We began with a nanobody of 126 residues, set against a SmpA / OmlA family protein from the Bacteroidota/Chlorobiota group.

The target: MRMFLWILGVMLLSACQKTEVKLANFDKNLWQSDSKGCKNTRLQMLISLEKQKEKLLGLSQEKVTEILGKPDRQDLQKRNAKRFVYYVSEGLQCGKGTNEGIALILQFGALNYVSEIYRNRYE

The starting binder: QVQLQESGGGLVAAGGSLRLSCAASGNTSGILLTGWYRQAPGKERELVASITSSGQPSYADSVKGRFTISRDNAKNTVYLAMASLKPEDTAVYYCAALDPRGRYSGPPGDEGFDYWGQGTQVTVSS

Every structure and every change in binding here came from computation, not measurement. Numbering runs sequentially along each chain, without an antibody scheme.

The nanobody sat across helices and strands. Its CDR2 loop gathered around the target's helical Q44: S50 and the backbone of Q56 hydrogen bonded to it, while T52 and S58 rested against it. In CDR1, L32 lay on the target's I102. In CDR3, F113 met the target's I47, L98 and G112 held the target's R119, and P100 and R101 leaned on the target's Y122. This was our first baseline, meaning the best design so far, on which a script made each trial's swaps.

## Trial 1: T52S

With T52S, in CDR2, predicted affinity was lower. Threonine had rested against the target's Q44, and with serine the binder could not be placed reliably. Serine keeps the hydroxyl but lacks the methyl group, so that small piece of packing may have mattered. We kept threonine.

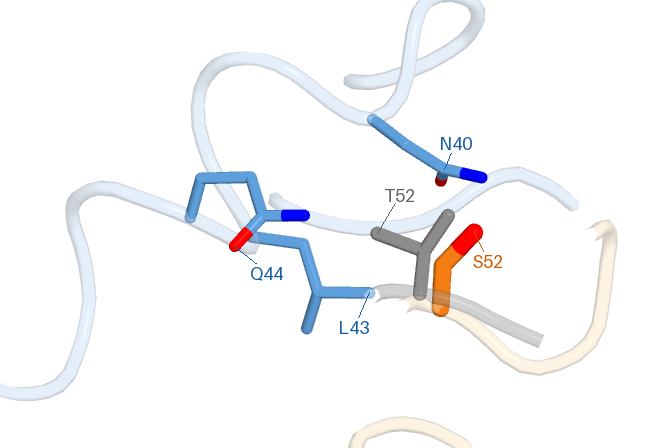
T52S beside target N40, L43 and Q44, with the old side chain gray, the new one orange and the target's residues blue. The close-ups each come from a single predicted structure, whose polar contacts are dashed; the text goes by what most predictions agree on, which may be fewer bonds.

## Trial 2: L33I

The CDR1 swap L33I ranked far lower and was dropped. Leucine had only grazed the target's L43 and Q44, yet isoleucine left the docking uncertain. Such light contacts hardly explain the loss, though branching nearer the backbone may have disturbed the loop.

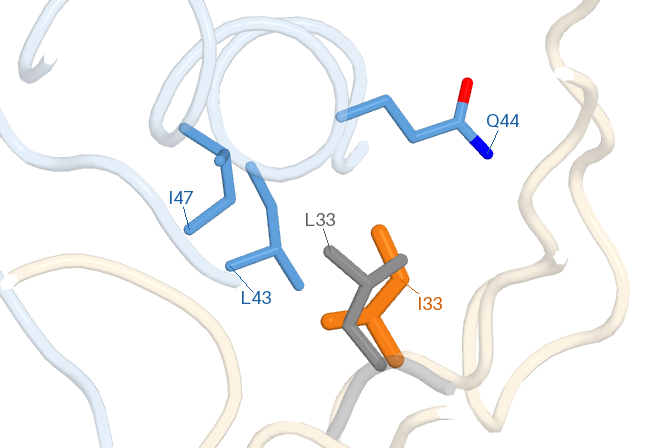
L33I with target L43, Q44 and I47.

## Trial 3: G102I

In CDR3, G102I was predicted to be very damaging. Glycine had made no lasting contact with the target, and the variant gave no dependable complex to inspect. Perhaps the loop, as it then sat, could not accommodate isoleucine. The baseline stood.

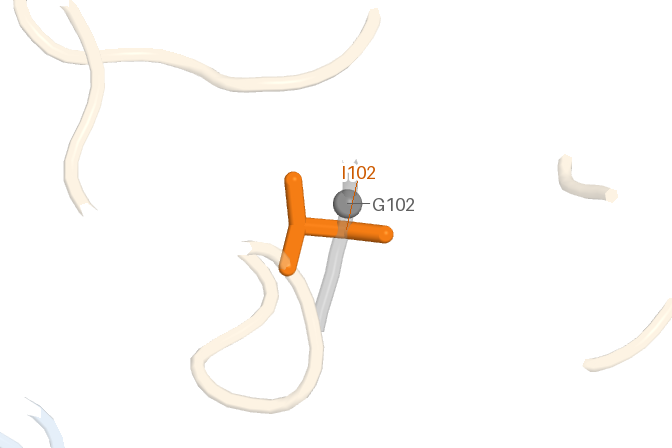
G102I, with no target residue near enough to draw.

## Trial 4: S50R

S50R, in CDR2, made the design far less likely to bind, by the model. The small serine had hydrogen bonded to the target's Q44, whereas arginine produced no trustworthy arrangement. Its long, charged side chain probably did not fit that space, and serine stayed.

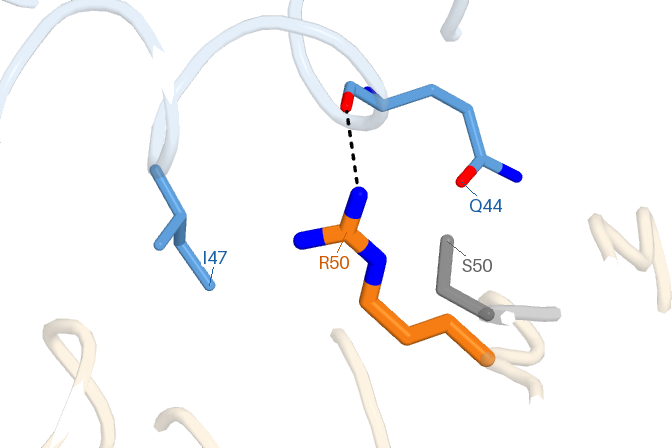
S50R with target Q44 and I47.

## Trial 5: S58N, P107S and G112P

This trial combined S58N in CDR2 with P107S and G112P in CDR3, and the predicted effect was negative. Asparagine 58 still met the target's Q44, and position 107 still had no stable partner. Proline 112 kept the backbone hydrogen bond to the target's R119 and added contact with its I47 and E50.

The binder also shifted, gaining a salt bridge from E111 to the target's K51 but losing its packing against the target's Y122. New contacts, then, did not guarantee a gain. No single swap could be blamed, and none was kept.

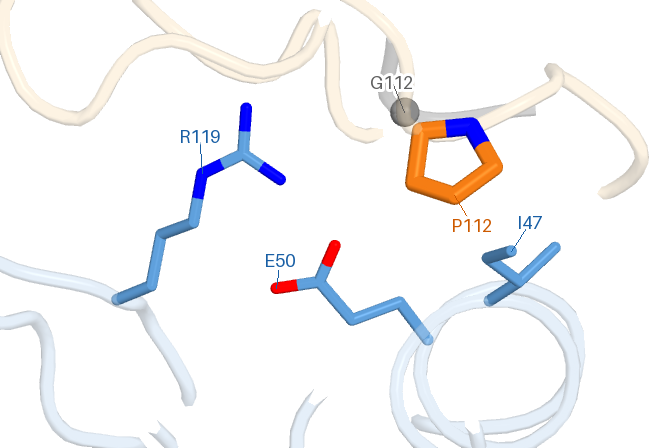
G112P with target I47, E50 and R119.

## Trial 6: L32H, S58Q and F113P

L32H, S58Q and F113P, one in each CDR, together gave much lower predicted affinity. The old residues had touched the target's I102, Q44 and I47 respectively, and the new ones could not be located with confidence. Replacing two hydrophobic contact residues at once was plausibly costly, but the effects were inseparable. We discarded the set.

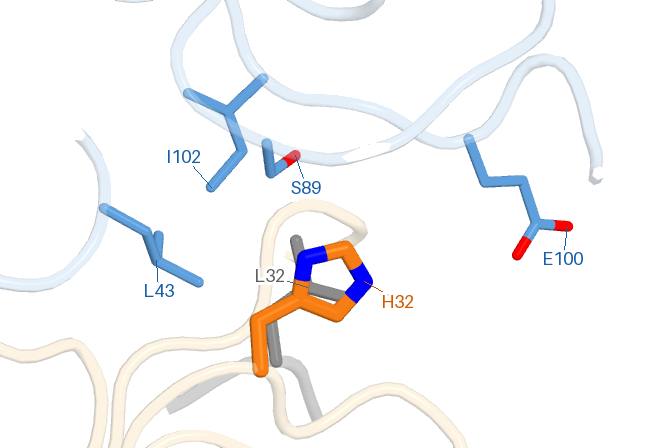
L32H with target L43, S89, E100 and I102.

## Trial 7: L32P

On its own, L32P ranked lower. Leucine had lain against the target's I102, while the proline variant found no convincing placement. Proline has less reach and restricts the backbone, and either could have hurt CDR1. The baseline was unchanged.

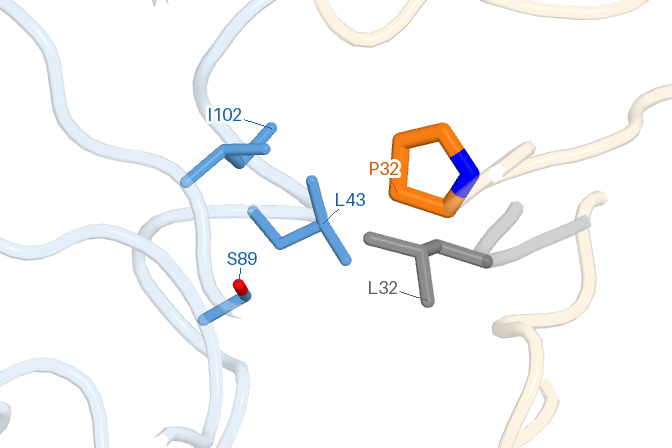
L32P with target L43, S89 and I102.

## Trial 8: T52I

Back in CDR2, T52I was predicted to be damaging. Isoleucine kept threonine's contact with the target's Q44 and also reached its N40 and L43. The extra packing did not pay, possibly because threonine's hydroxyl suited this partly polar patch. Threonine remained.

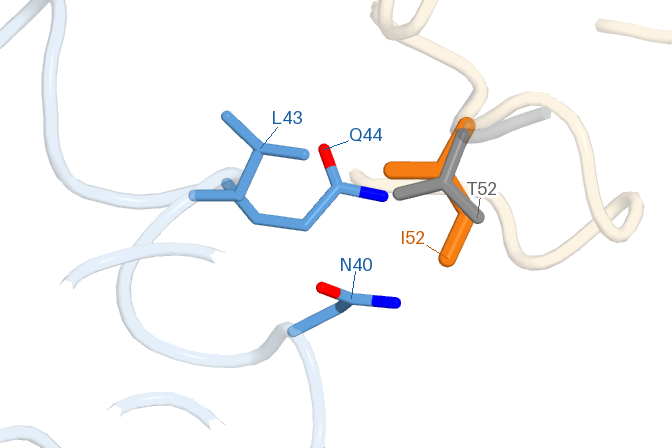
T52I with target N40, L43 and Q44.

## Trial 9: T52H

The predicted effect of T52H was strongly negative, and we set it aside. Where threonine had fitted against the target's Q44, histidine left the complex unresolved. Taken with serine and isoleucine, this suggested a site that favored threonine's combination of small size, methyl and hydroxyl.

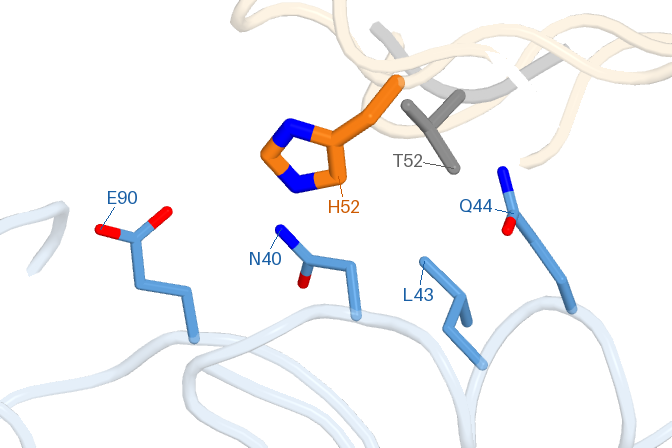
T52H with target N40, L43, Q44 and E90.

## Trial 10: S54K

With S54K, also in CDR2, predicted affinity was higher. Serine had merely brushed the target's N40, but lysine reached a salt bridge with E90 in a target loop. That pairing apparently outweighed both the nearby positive charge of the target's K96 and the loss of binder S58's contact with Q44. This became the baseline.

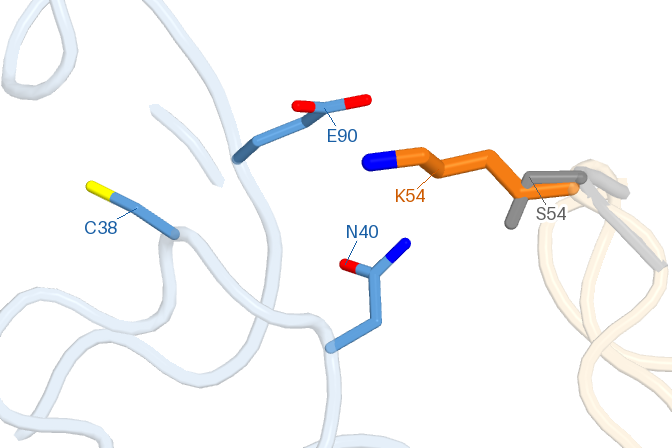
S54K with target C38, N40 and E90, the old binder laid onto the new pose.

## Trial 11: L32I

L32I, in CDR1, left the design less likely to bind, by the model. The side chain traded the target's I102 for its L43, and the binder shifted, restoring S58's contact with the target's Q44. The exchange seemed a poor one in this setting, so we kept leucine.

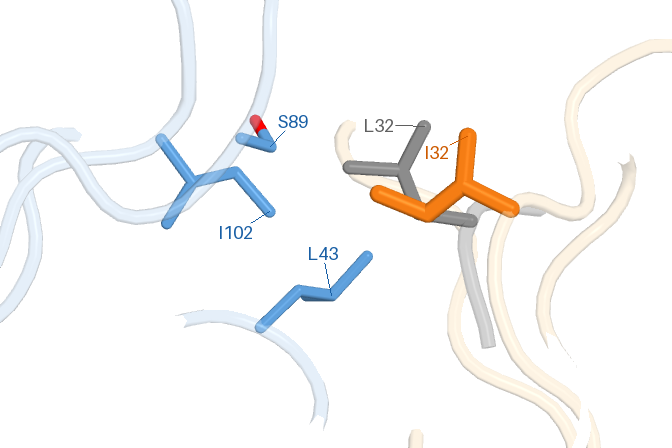
L32I with target L43, S89 and I102.

## Trial 12: F113I

The CDR3 swap F113I ranked far lower. Phenylalanine had covered the target's helical I47, and isoleucine yielded no reliable binding position. Both are hydrophobic, so the ring's breadth or reach was probably what counted. Phenylalanine stayed.

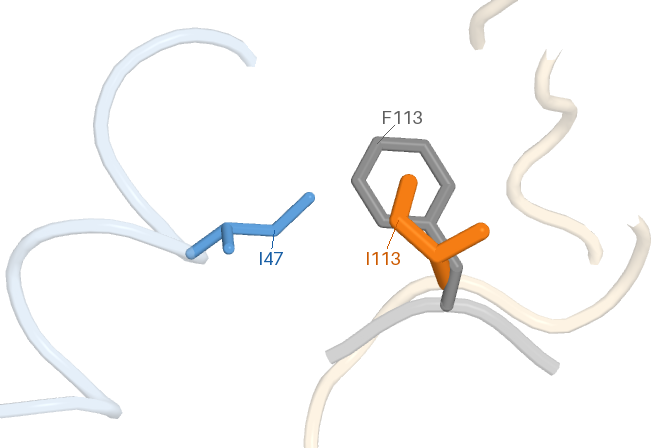
F113I with target I47.

## Trial 13: G109E

For G109E, in CDR3, the predicted effect was negative. Neither residue held a consistent target contact, but the binder moved: L32 left the target's I102, and P100 and R101 stopped packing against the target's Y122. Glycine may have allowed a loop shape that glutamate resisted, and we retained it.

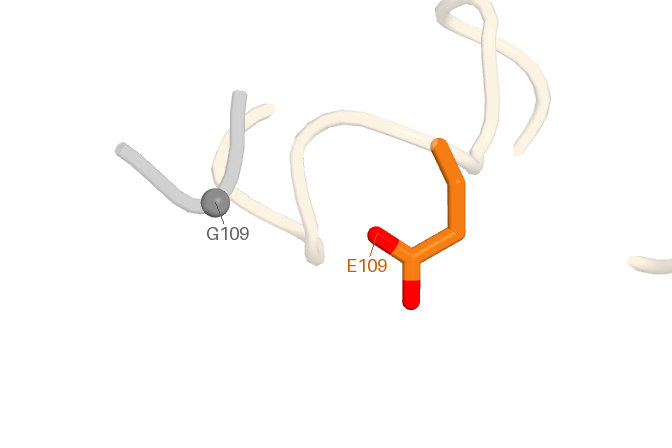
G109E, the old binder laid onto the new pose, with no target residue near enough to draw.

## Trial 14: P100R

P100R, in CDR3, was predicted to be advantageous. Proline had touched the target's I102 and Y122, with a backbone hydrogen bond to the latter. Arginine instead lay along the target's N99 and hydrogen bonded to the backbone of its E100.

The binder resettled. R101 left the target's Y122, but R103 met the target's Y118, Y104 paired backbones with the target's R119, and Q56 hydrogen bonded to the target's N40. Removing proline may have freed CDR3 to lie along the strand. We carried this forward.

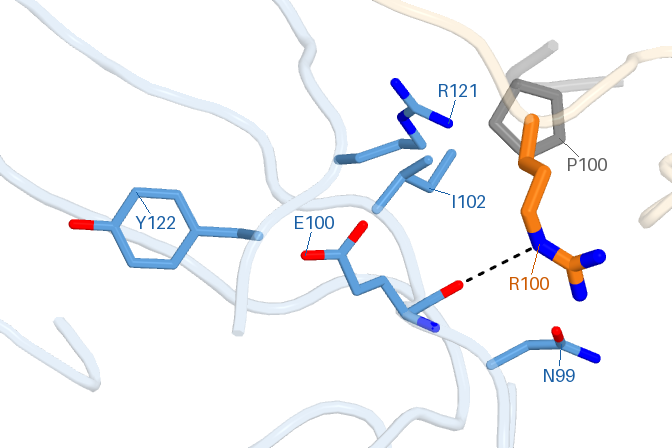
P100R with target N99, E100, I102, R121 and Y122.

## Trial 15: L32I, R101Y and E111D

L32I in CDR1, joined by R101Y and E111D in CDR3, ranked higher. Position 32 again moved from the target's I102 to its L43, while binder R100 now covered I102. Tyrosine 101 settled against the target's R121, which arginine had only skimmed, and aspartate 111 preserved glutamate's salt bridge to the target's K51.

Removing a positive charge beside R121 may have helped, but no swap could take the credit. L32I alone had ranked lower on an earlier baseline, so either its setting mattered or its companions compensated. All three entered the baseline.

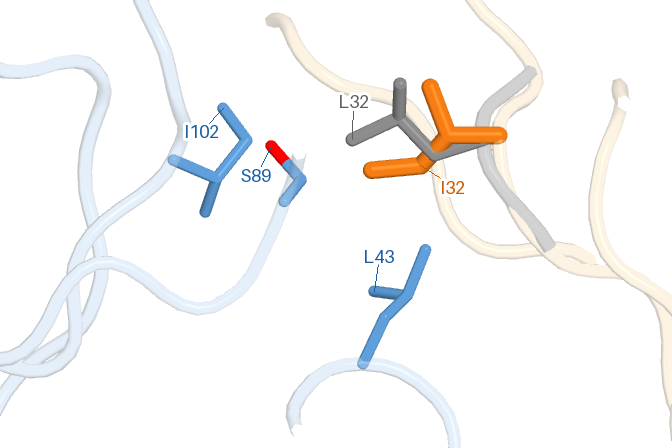
L32I with target L43, S89 and I102.

## Trial 16: G102L

G102L, in CDR3, made the design more likely to bind, by the model, and was kept. Like glycine, leucine only grazed the target's R119 and N120. The gains lay elsewhere: I32 reached the target's I102, R103 formed a salt bridge with the target's E116, and S105 hydrogen bonded to the backbone of the target's I117.

Leucine may therefore have worked by shaping the loop. Isoleucine here had ranked far lower, but both its branching and its baseline were different.

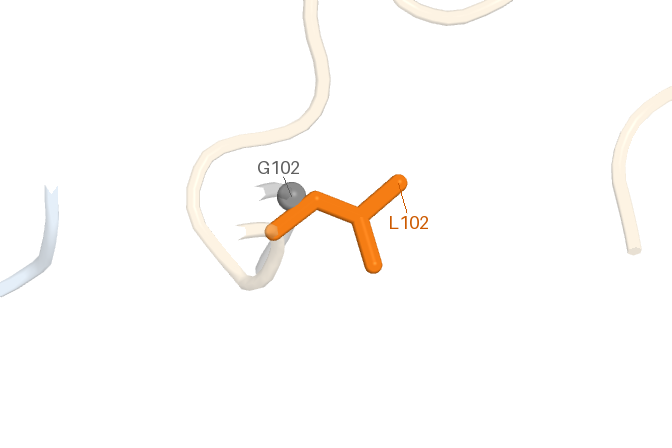
G102L, with no target residue near enough to draw.

## Trial 17: L102F

At the same position, L102F gave much lower predicted affinity. Phenylalanine also scarcely met the target's R119 and N120. Although the backbone of binder P57 gained a hydrogen bond to the target's Q44, S50 lost its own, and I32 and P108 came away from the target's I102 and K53. The bulky ring may have distorted the loop and unsettled the wider interface. We kept leucine.

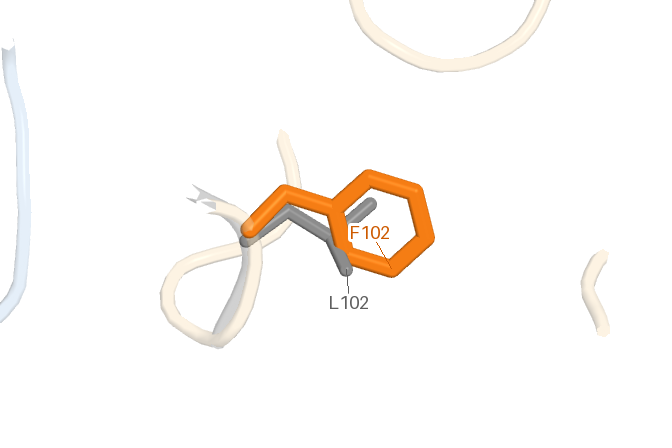
L102F, with no target residue near enough to draw.

## What the predictions favored

The best design came from trial 16 and carried L32I, S54K, P100R, R101Y, G102L and E111D. It ranked far higher than the start, with a confidently predicted interface.

Its sequence: QVQLQESGGGLVAAGGSLRLSCAASGNTSGIILTGWYRQAPGKERELVASITSKGQPSYADSVKGRFTISRDNAKNTVYLAMASLKPEDTAVYYCAALDRYLRYSGPPGDDGFDYWGQGTQVTVSS

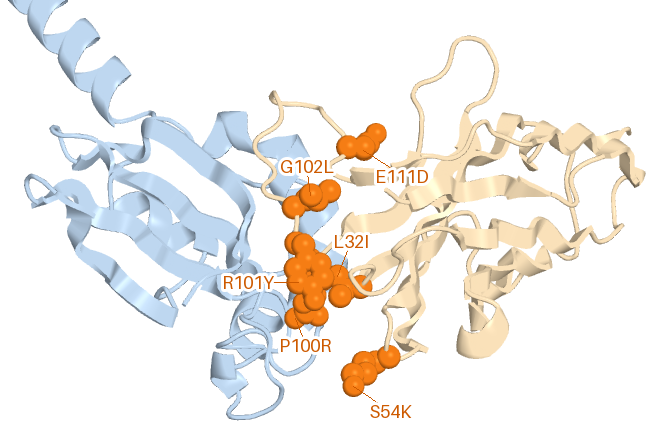
The whole final complex, with the target pale blue, the binder pale orange and side chains that differ from the start as orange spheres.

So what did this target want? Around its Q44, the predictions favored small polar binder residues, serine at 50 and threonine at 52, supported by Q56. Its hydrophobic L43, I102 and I47 were best met by aliphatic side chains at 32 and 33 and phenylalanine at 113. Along its strands and neighboring loop, the favored CDR3 offered long or aromatic side chains at 100, 101, 103 and 104, with backbone hydrogen bonds from Y104 and G112 to the target's R119. Complementary charges completed the fit, with binder K54, R103, D111 and D114 facing target E90, E116, K51 and R119 respectively.

The predictions argued against bulk at binder positions 50 and 52, proline at 32, and isoleucine at 33 or 113. They also urged care where side chains hardly met the target, favoring glycine over glutamate at 109 and leucine over phenylalanine at 102, probably because those residues shaped the loop that carried so much of the interface.